Researcher: The target is Uu.00g134480.m01.CDS01 from Anthostomella pinea, possibly just one domain of it.

Target sequence: MATMVEQKVSRAEERLGFTFTVDKGPCVESLNTAGLTFYQGQRVRKNNVLAVHGDIQAAAYLSTLWIGKDGLTKGQWTEIRKLLANENLAQVGVAHGLEECVILNHGTTQVSGGMMATTVEALLGAVHLAGGSEALGRVMARLGLIHNLLT

Starting minibinder: QPFFFNVDDVVPDDDEDANRERVAAVLRRMSGGDDSHLDAFRALRRERGLPLRAAFVAYMELVAAQ

Backbone model:
């Protein structure tokens, strides 16, 4: 019988359209806001560090697309960057049903907007660790995080 | 087979009998179906005189330190 955390990872993979086939560890970490989560006998840290990685790599991915486009302005880059603002990431996470995938501390009953945004960033970080910029780009596209100006 | 869990899903309340069964199931799964982890856990719990959840946390911290 699958543990609750195993079920949450499976749901997250379905919502992302990406399976962590080699190592589930990055996905477990990306969903983790709790102190007592274990993966393969090892304590899993909270997702805030992985979120830093995801934020950087998502921005880098969009920037790489942006510099390849003729006629795009710095003002249009500012609009593209808004896709990665915490408010949008939180809305994206909710729209894709990721609230129920978050591993919560005992006593926490809701996923805040901040927690949701961090979790989305951490998931992107996990996807990048597992499949590089190609996988990251596919997941970002599925989540609506590739601006129409870049397509 | 990857195996992962959260302690508060295993020991969520004060139903000692159900929680003991969940802890045993997790520990058996950690050891590939035998009782080696379960036996070590029970020995640690006896030695330290800890409630089930505290003993399980202590055991998992010991395992993680290996």

Modeller: All structures and binding effects here are computed, so they are plausible guesses rather than measurements.

Researcher: The binder's strand residue Asn6 hydrogen-bonds to the target's Thr37 and Leu36 backbone. Does N6D improve recognition?

Modeller: No, predicted recognition worsens. Asp6 keeps those bonds and adds contacts with target Thr37 and Ile103, while binder Val57 leaves Leu36. Tucking a charge against the target may cost more than it returns.

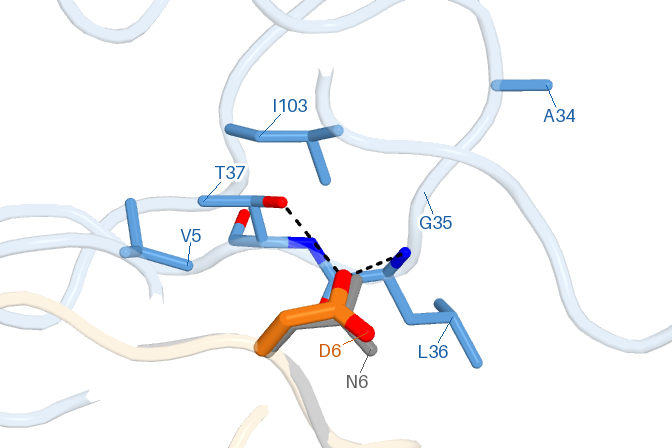
N6D near target Leu36, Thr37 and Ile103, with the old side chain gray, the new one orange and target residues blue. Only one of the repeated predictions is pictured each time, with dashes for its possible hydrogen bonds; a bond that most other predictions lack is treated as absent in the text.

Researcher: On the same binder strand, Phe4 lies against target Val5, Glu6, Val9, Lys24, Val28 and Tyr39. With F4H, is binding tightened or loosened?

Modeller: Greatly loosened, by the look of the prediction. His4 keeps the backbone bonds to target Thr3 and Glu6 but loses Val9. A polar ring probably suits this valine-lined pocket poorly.

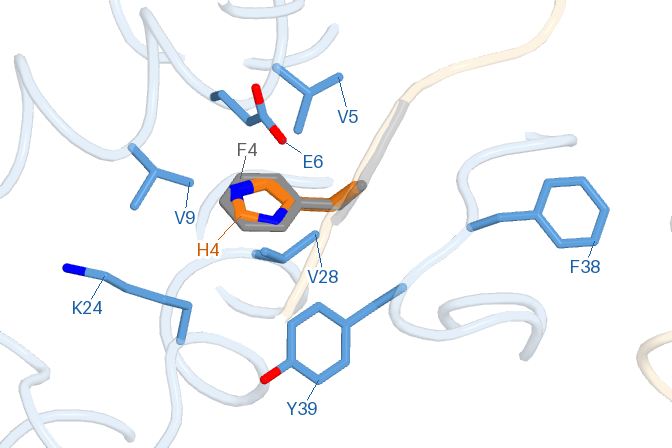
F4H among target Val5, Val9, Val28 and Tyr39.

Researcher: F4I changes that pocket residue, and D9E changes the binder's loop residue Asp9, which touches target Met4. Gain, loss or no change?

Modeller: A predicted loss. Ile4 gives up target Lys24, Glu9 adds Thr3 and a bond to Met4's backbone, and binder Phe5 leaves Thr3. Either mutation could be responsible.

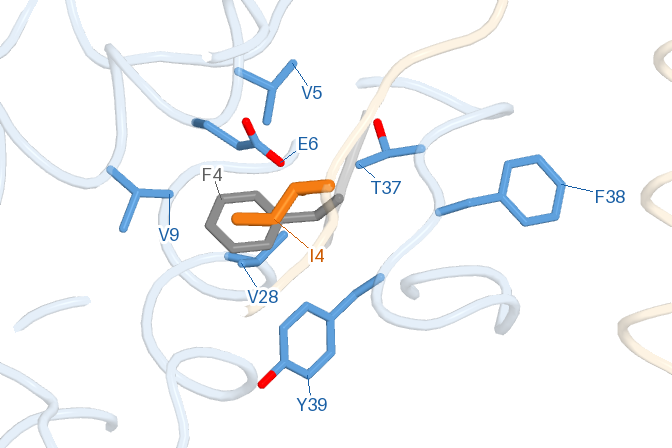
F4I beside target Val5, Val9, Val28 and Tyr39.

Researcher: The binder's Gln1 grazes target Gln40, and Asn6 bonds to Leu36 and Thr37. By your best estimate, does Q1S with N6M strengthen, weaken or preserve binding?

Modeller: Weakens it, by this estimate. Ser1 has no stable contact, and Met6 rests on target Val5, Ala34 and Thr37. Methionine cannot replace asparagine's hydrogen bonds, a likely cost despite new bonds from binder Asp8 and Asp9 to target His106.

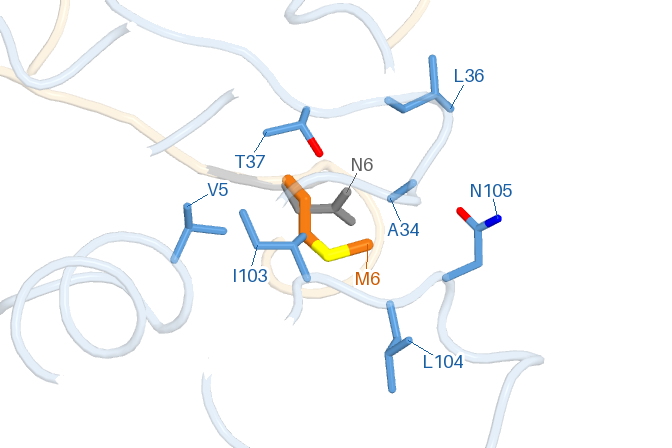
N6M near target Val5, Ala34, Leu36 and Thr37.

Researcher: F4A removes the binder's ring from the pocket, and D9I replaces its aspartate beside target Met4. Is recognition improved?

Modeller: No; predicted recognition is about the same. Ala4 keeps its backbone bonds and touches target Val5, Val28 and Tyr39. Ile9 stays on Met4, and binder Asp13 bonds to His106. The ring may be dispensable, or these other contacts may compensate.

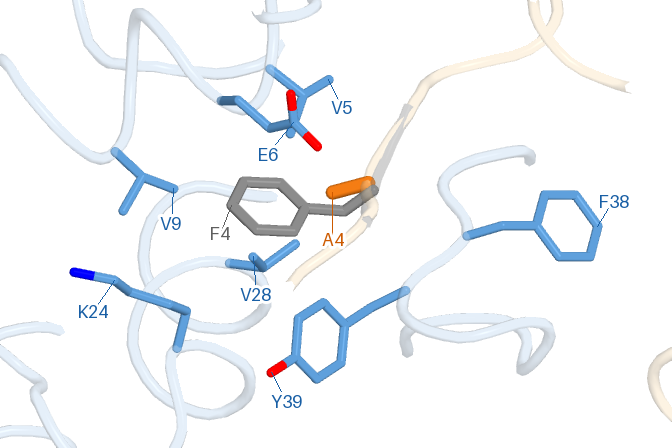
F4A among target Val5, Val28 and Tyr39.

Researcher: F4Y adds a hydroxyl to the binder's pocket ring, and V57S replaces a third-helix valine resting on target Leu36. Tightened or loosened?

Modeller: Loosened, the model suggests. Tyr4 keeps the pocket contacts but loses the backbone bond to target Glu6, and Ser57 only brushes Leu36. Both add polarity against greasy surfaces, so either could hurt.

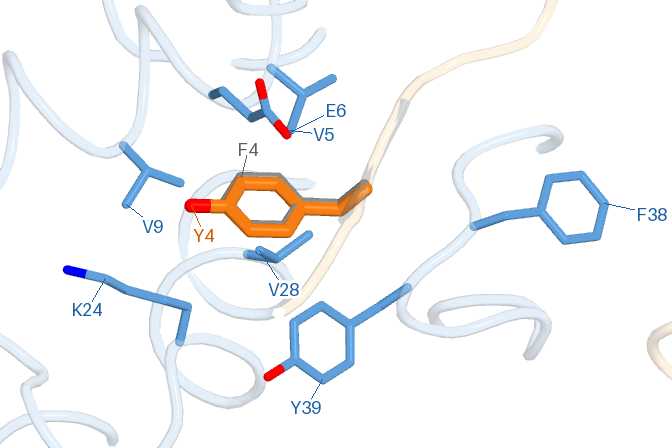
F4Y beside target Val5, Glu6, Lys24 and Tyr39.

Researcher: Ala64, on the binder's third helix, lightly touches target Phe38, Gly41, Gln42 and Arg43. Gain, loss or no change from A64N?

Modeller: A large predicted loss. Asn64 meets target Gln42 and bonds to Arg43's backbone, so the contacts don't explain it. Perhaps a larger, polar side chain crowds the helix's approach.

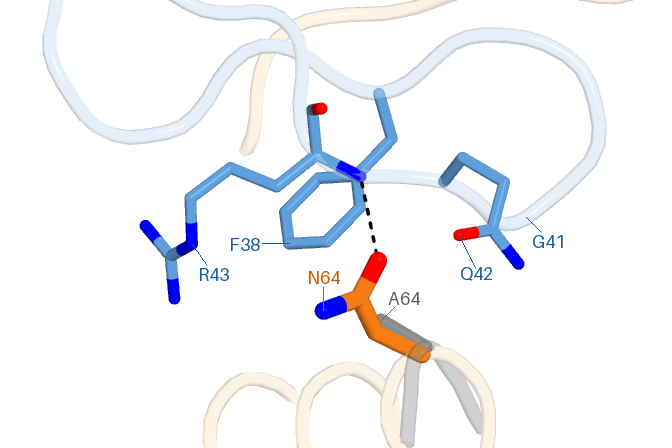
A64N near target Phe38, Gly41, Gln42 and Arg43.

Researcher: The binder's Phe3, just before the strand, bonds through its backbone to target Gln40. Would you estimate that F3V strengthens, weakens or preserves binding?

Modeller: Strengthens it greatly, by this estimate, and this variant becomes the parent. Val3 keeps the backbone-to-backbone bond with Gln40. Binder Pro2 shifts from target Lys24 to Gln40, and binder Val63 meets Gly41. Valine favors extended backbones and may let this segment settle better.

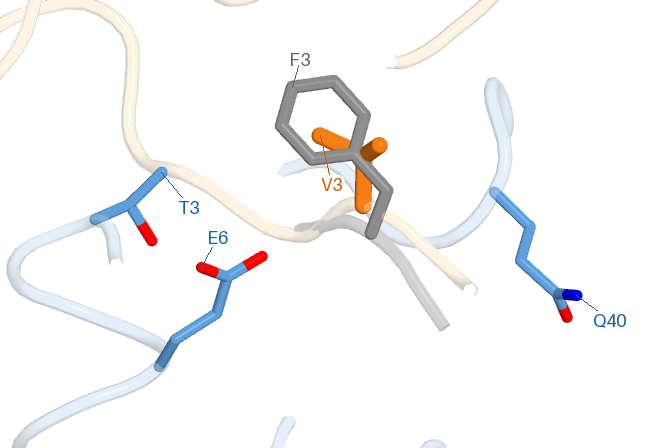
F3V near target Thr3, Glu6 and Gln40.

Researcher: On the binder's third helix, Arg53 skims target Leu36, and Met60 lies on Phe38 and Gly41. Does R53V with M60K improve recognition?

Modeller: No, predicted recognition is far worse, with no reliable placement of the binder. Putting lysine's charge against Phe38 is a plausible cause, though R53V may contribute.

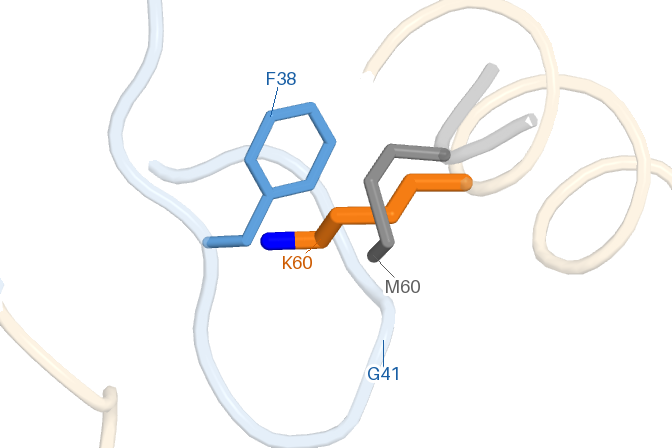
M60K laid onto the parent's pose, beside target Phe38 and Gly41.

Researcher: F4L changes the binder's pocket residue, and F5M replaces its neighbor Phe5, which touches target Thr3 and Phe38. Tightened or loosened?

Modeller: Loosened, going by the prediction. Leu4 loses target Val9 and Lys24, while Met5 keeps Phe38 but loses Thr3. Reduced packing at either position could be the reason.

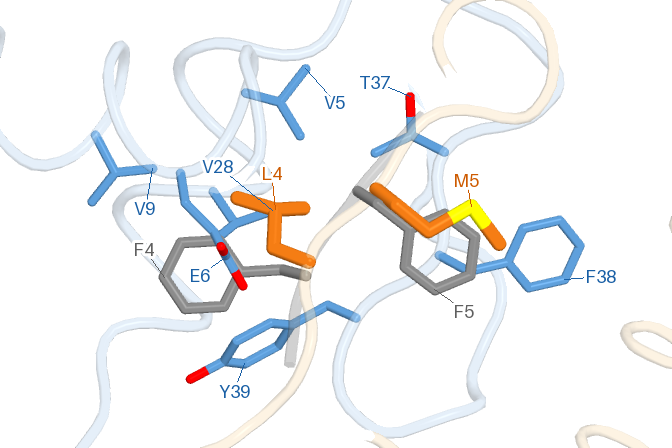
F4L and F5M near target Val5, Val28, Phe38 and Tyr39.

Researcher: The binder's Phe5 sits on target Phe38, and Asn6 bonds to Leu36 and Thr37. Gain, loss or no change from F5E with N6Q?

Modeller: A large computed loss, and the binder shifts. Glu5 turns toward target Thr3, Met4 and Val5, Gln6 bonds to Leu104's backbone, and binder Val3 loses its Gln40 bond. Giving up both the aromatic packing and asparagine's bonds probably unseats the strand.

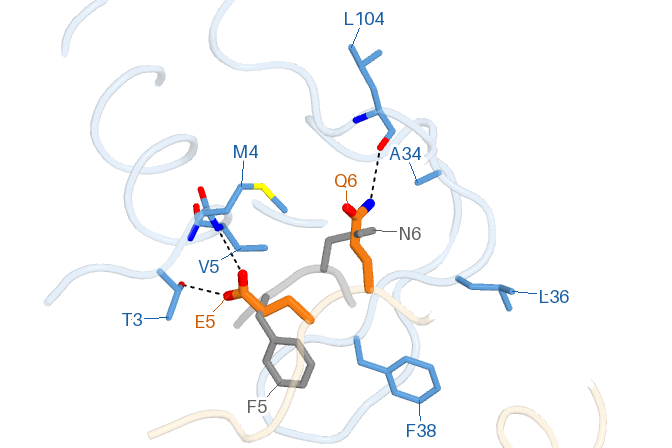
F5E and N6Q near target Thr3, Met4, Phe38 and Leu104.

Researcher: Glu16 and Val26, in the binder's first helix, make no lasting target contact. Does E16R with V26I strengthen, weaken or preserve binding?

Modeller: Weakens it greatly, by this estimate, leaving no trustworthy pose. Interface contacts offer no explanation, though the charge reversal or added bulk might disturb the binder's fold.

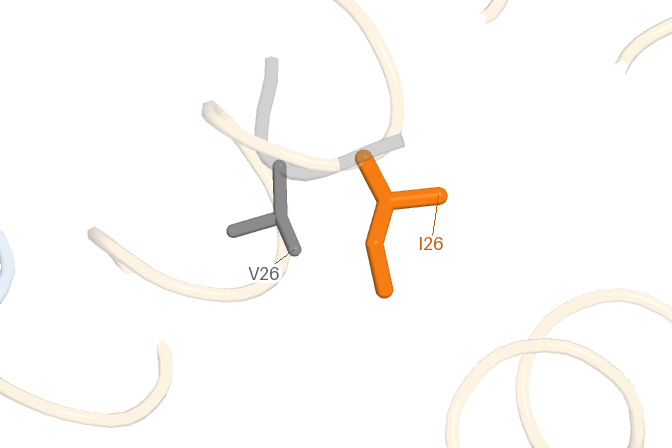
V26I laid onto the parent's pose, with no target residue close enough to draw.

Researcher: Does F5M alone, replacing the binder's ring against target Thr3 and Phe38, improve recognition?

Modeller: No, predicted recognition worsens. Met5 keeps both contacts and the backbone bond to Phe38, but a flexible chain probably fits there less well than a flat ring. This mutation could also account for the loss when paired with F4L.

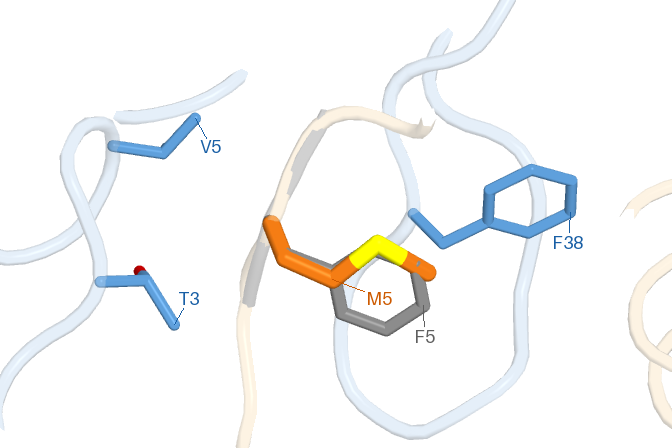
F5M beside target Thr3, Val5 and Phe38.

Researcher: The binder's Pro2 touches target Tyr39 and Gln40, and its first-helix Arg29 forms a salt bridge with Glu6. With P2F and R29Q, is binding tightened or loosened?

Modeller: Much loosened, in the model. Phe2 reaches target Asp23, Lys24 and Tyr39. Neutral Gln29 hardly touches Glu6, and binder Phe4 loses its backbone bond there. I suspect the missing salt bridge, though P2F may share the blame.

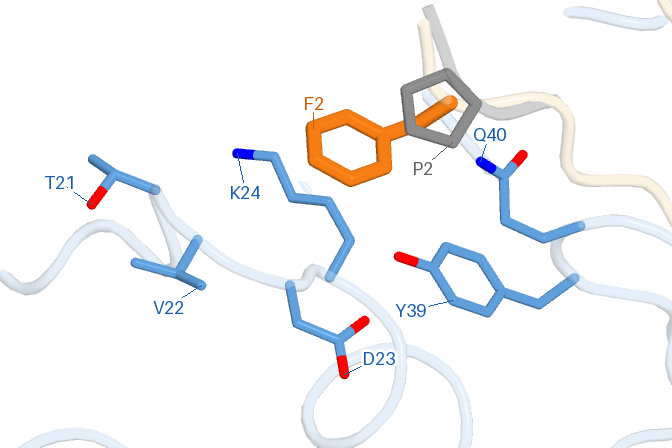
P2F near target Asp23, Lys24, Tyr39 and Gln40.

Researcher: F4I again replaces the binder's pocket ring, now with A25R at a first-helix position that has no steady target contact. Gain, loss or no change?

Modeller: A predicted gain, making this the parent. Ile4 keeps its backbone bonds and touches target Val5, Glu6, Val28 and Tyr39, while Arg25 finds no lasting partner. Isoleucine suits a strand and a greasy pocket, but F4I lost ground alongside D9E in the earlier parent, so neither mutation can claim the credit.

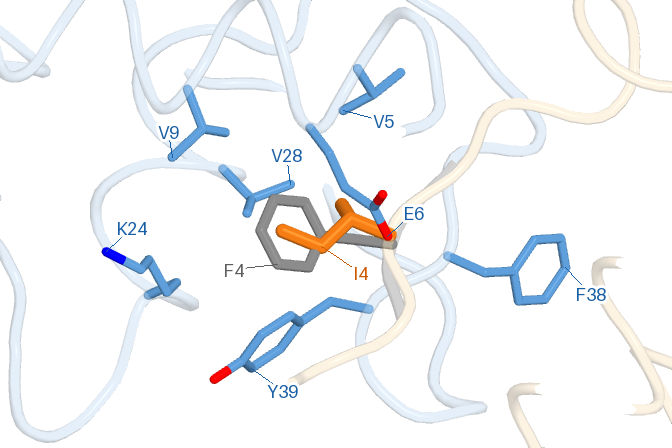
F4I among target Val5, Glu6, Val28 and Tyr39.

Researcher: The binder's Ile4 now occupies the pocket, and Asn6 bonds to target Gly35, Leu36 and Thr37. What is your estimate for I4V with N6R: stronger, weaker or preserved?

Modeller: Far weaker, by this estimate. Val4 keeps the pocket contacts but loses the backbone bond to target Glu6. Arg6 abandons asparagine's partners for Ala34 and Leu104's backbone. It is probably too long for the site, though I4V may also matter.

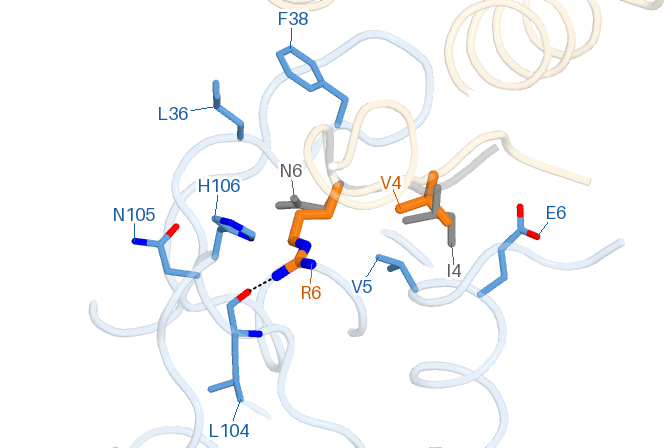
I4V and N6R near target Val5, Glu6, Leu36 and Leu104.

Researcher: Do I4H and N6Y, at those same pocket and hydrogen-bonding positions, improve recognition?

Modeller: No, predicted recognition worsens sharply. His4 additionally reaches target Val9 and Lys24, and Tyr6 spreads across Ala34, Leu36, Ile103 and Asn105, bonding to His106's backbone. Broader contact apparently cannot offset a polar ring in the pocket and the loss of asparagine's bonds.

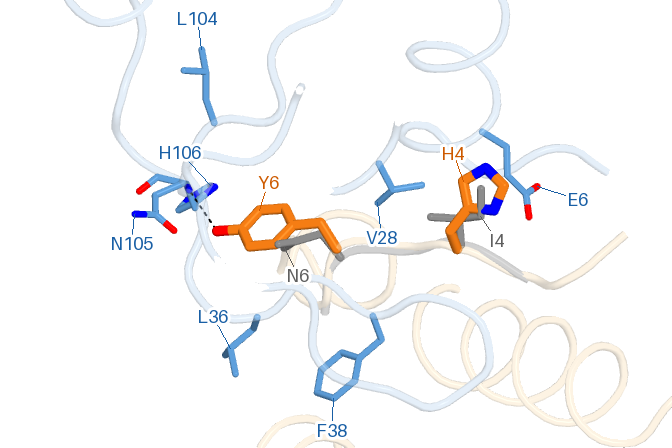
I4H and N6Y near target Val28, Leu36, Asn105 and His106.

Researcher: The binder's Arg29 pairs with target Glu6. With R29Y, is binding tightened or loosened?

Modeller: Considerably loosened, by the look of the model. Tyr29 rests on target Met1, the salt bridge disappears, and binder Ile4 loses its backbone bond to Glu6. R29Q came with the same losses, suggesting that arginine holds Glu6 in place for the strand.

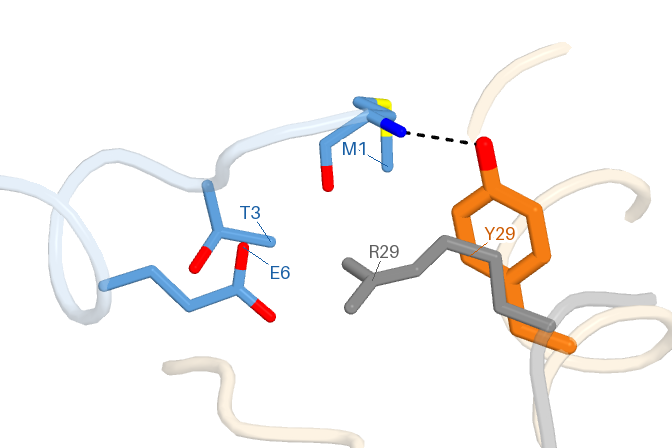
R29Y near target Met1, Thr3 and Glu6.

Researcher: I4D replaces the binder's pocket isoleucine, and V63I enlarges its third-helix valine on target Gly41. Gain, loss or no change?

Modeller: A large predicted loss, with no dependable pose. Aspartate would bury a negative charge among valines and beside target Glu6. That seems the likelier cause, although V63I is not tested alone.

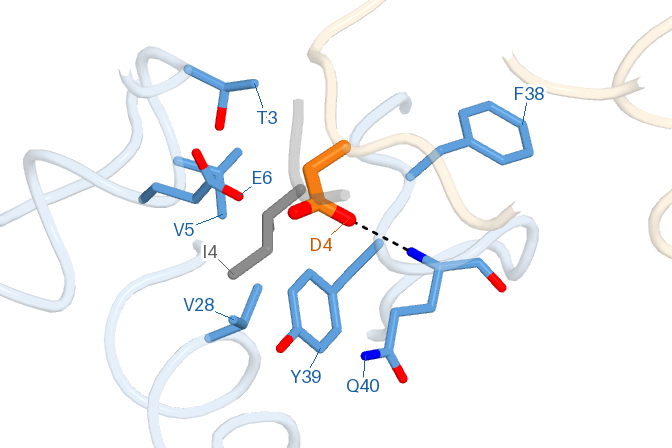
I4D near target Val5, Glu6, Val28 and Tyr39.

Researcher: Which design is best overall?

Modeller: The one carrying F3V, F4I and A25R, which is predicted to bind far better than the start, with a confidently modelled interface.

Its sequence: QPVIFNVDDVVPDDDEDANRERVARVLRRMSGGDDSHLDAFRALRRERGLPLRAAFVAYMELVAAQ

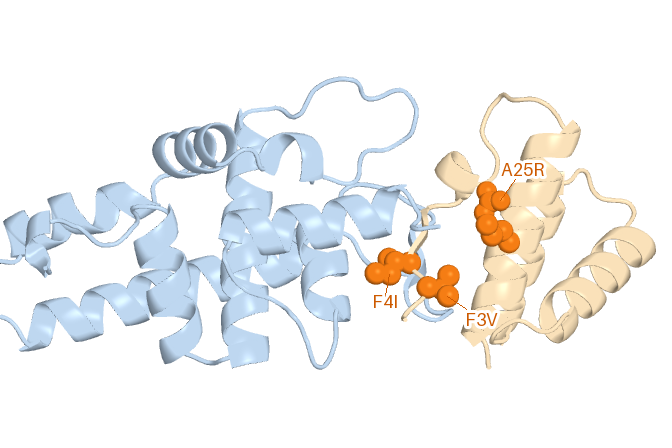
The final complex, with the target pale blue, the binder pale orange and side chains that differ from the start as orange spheres.

Researcher: What does this target want from a binder?

Modeller: The predictions favor an extended segment whose backbone, at binder positions 3, 5 and 7, pairs with target Gln40, Phe38 and Leu36. Along it they prefer valine to phenylalanine at 3, an aromatic ring at 5 against Phe38, and asparagine at 6 for short, neutral hydrogen bonds. Position 4 does best with a nonpolar side chain facing target Val5, Val28 and Tyr39, and it need not be large.

From the binder's helices, they favor Arg29 against target Glu6 and a small residue at 64. The best design also keeps nonpolar Val57 and Met60 on target Leu36 and Phe38, and Glu61 paired with Arg43.

The predictions argue against polar or charged groups in the pocket or against Phe38, replacing binder Asn6 or Arg29, and assuming that extra contacts help or that mutations away from the interface are harmless.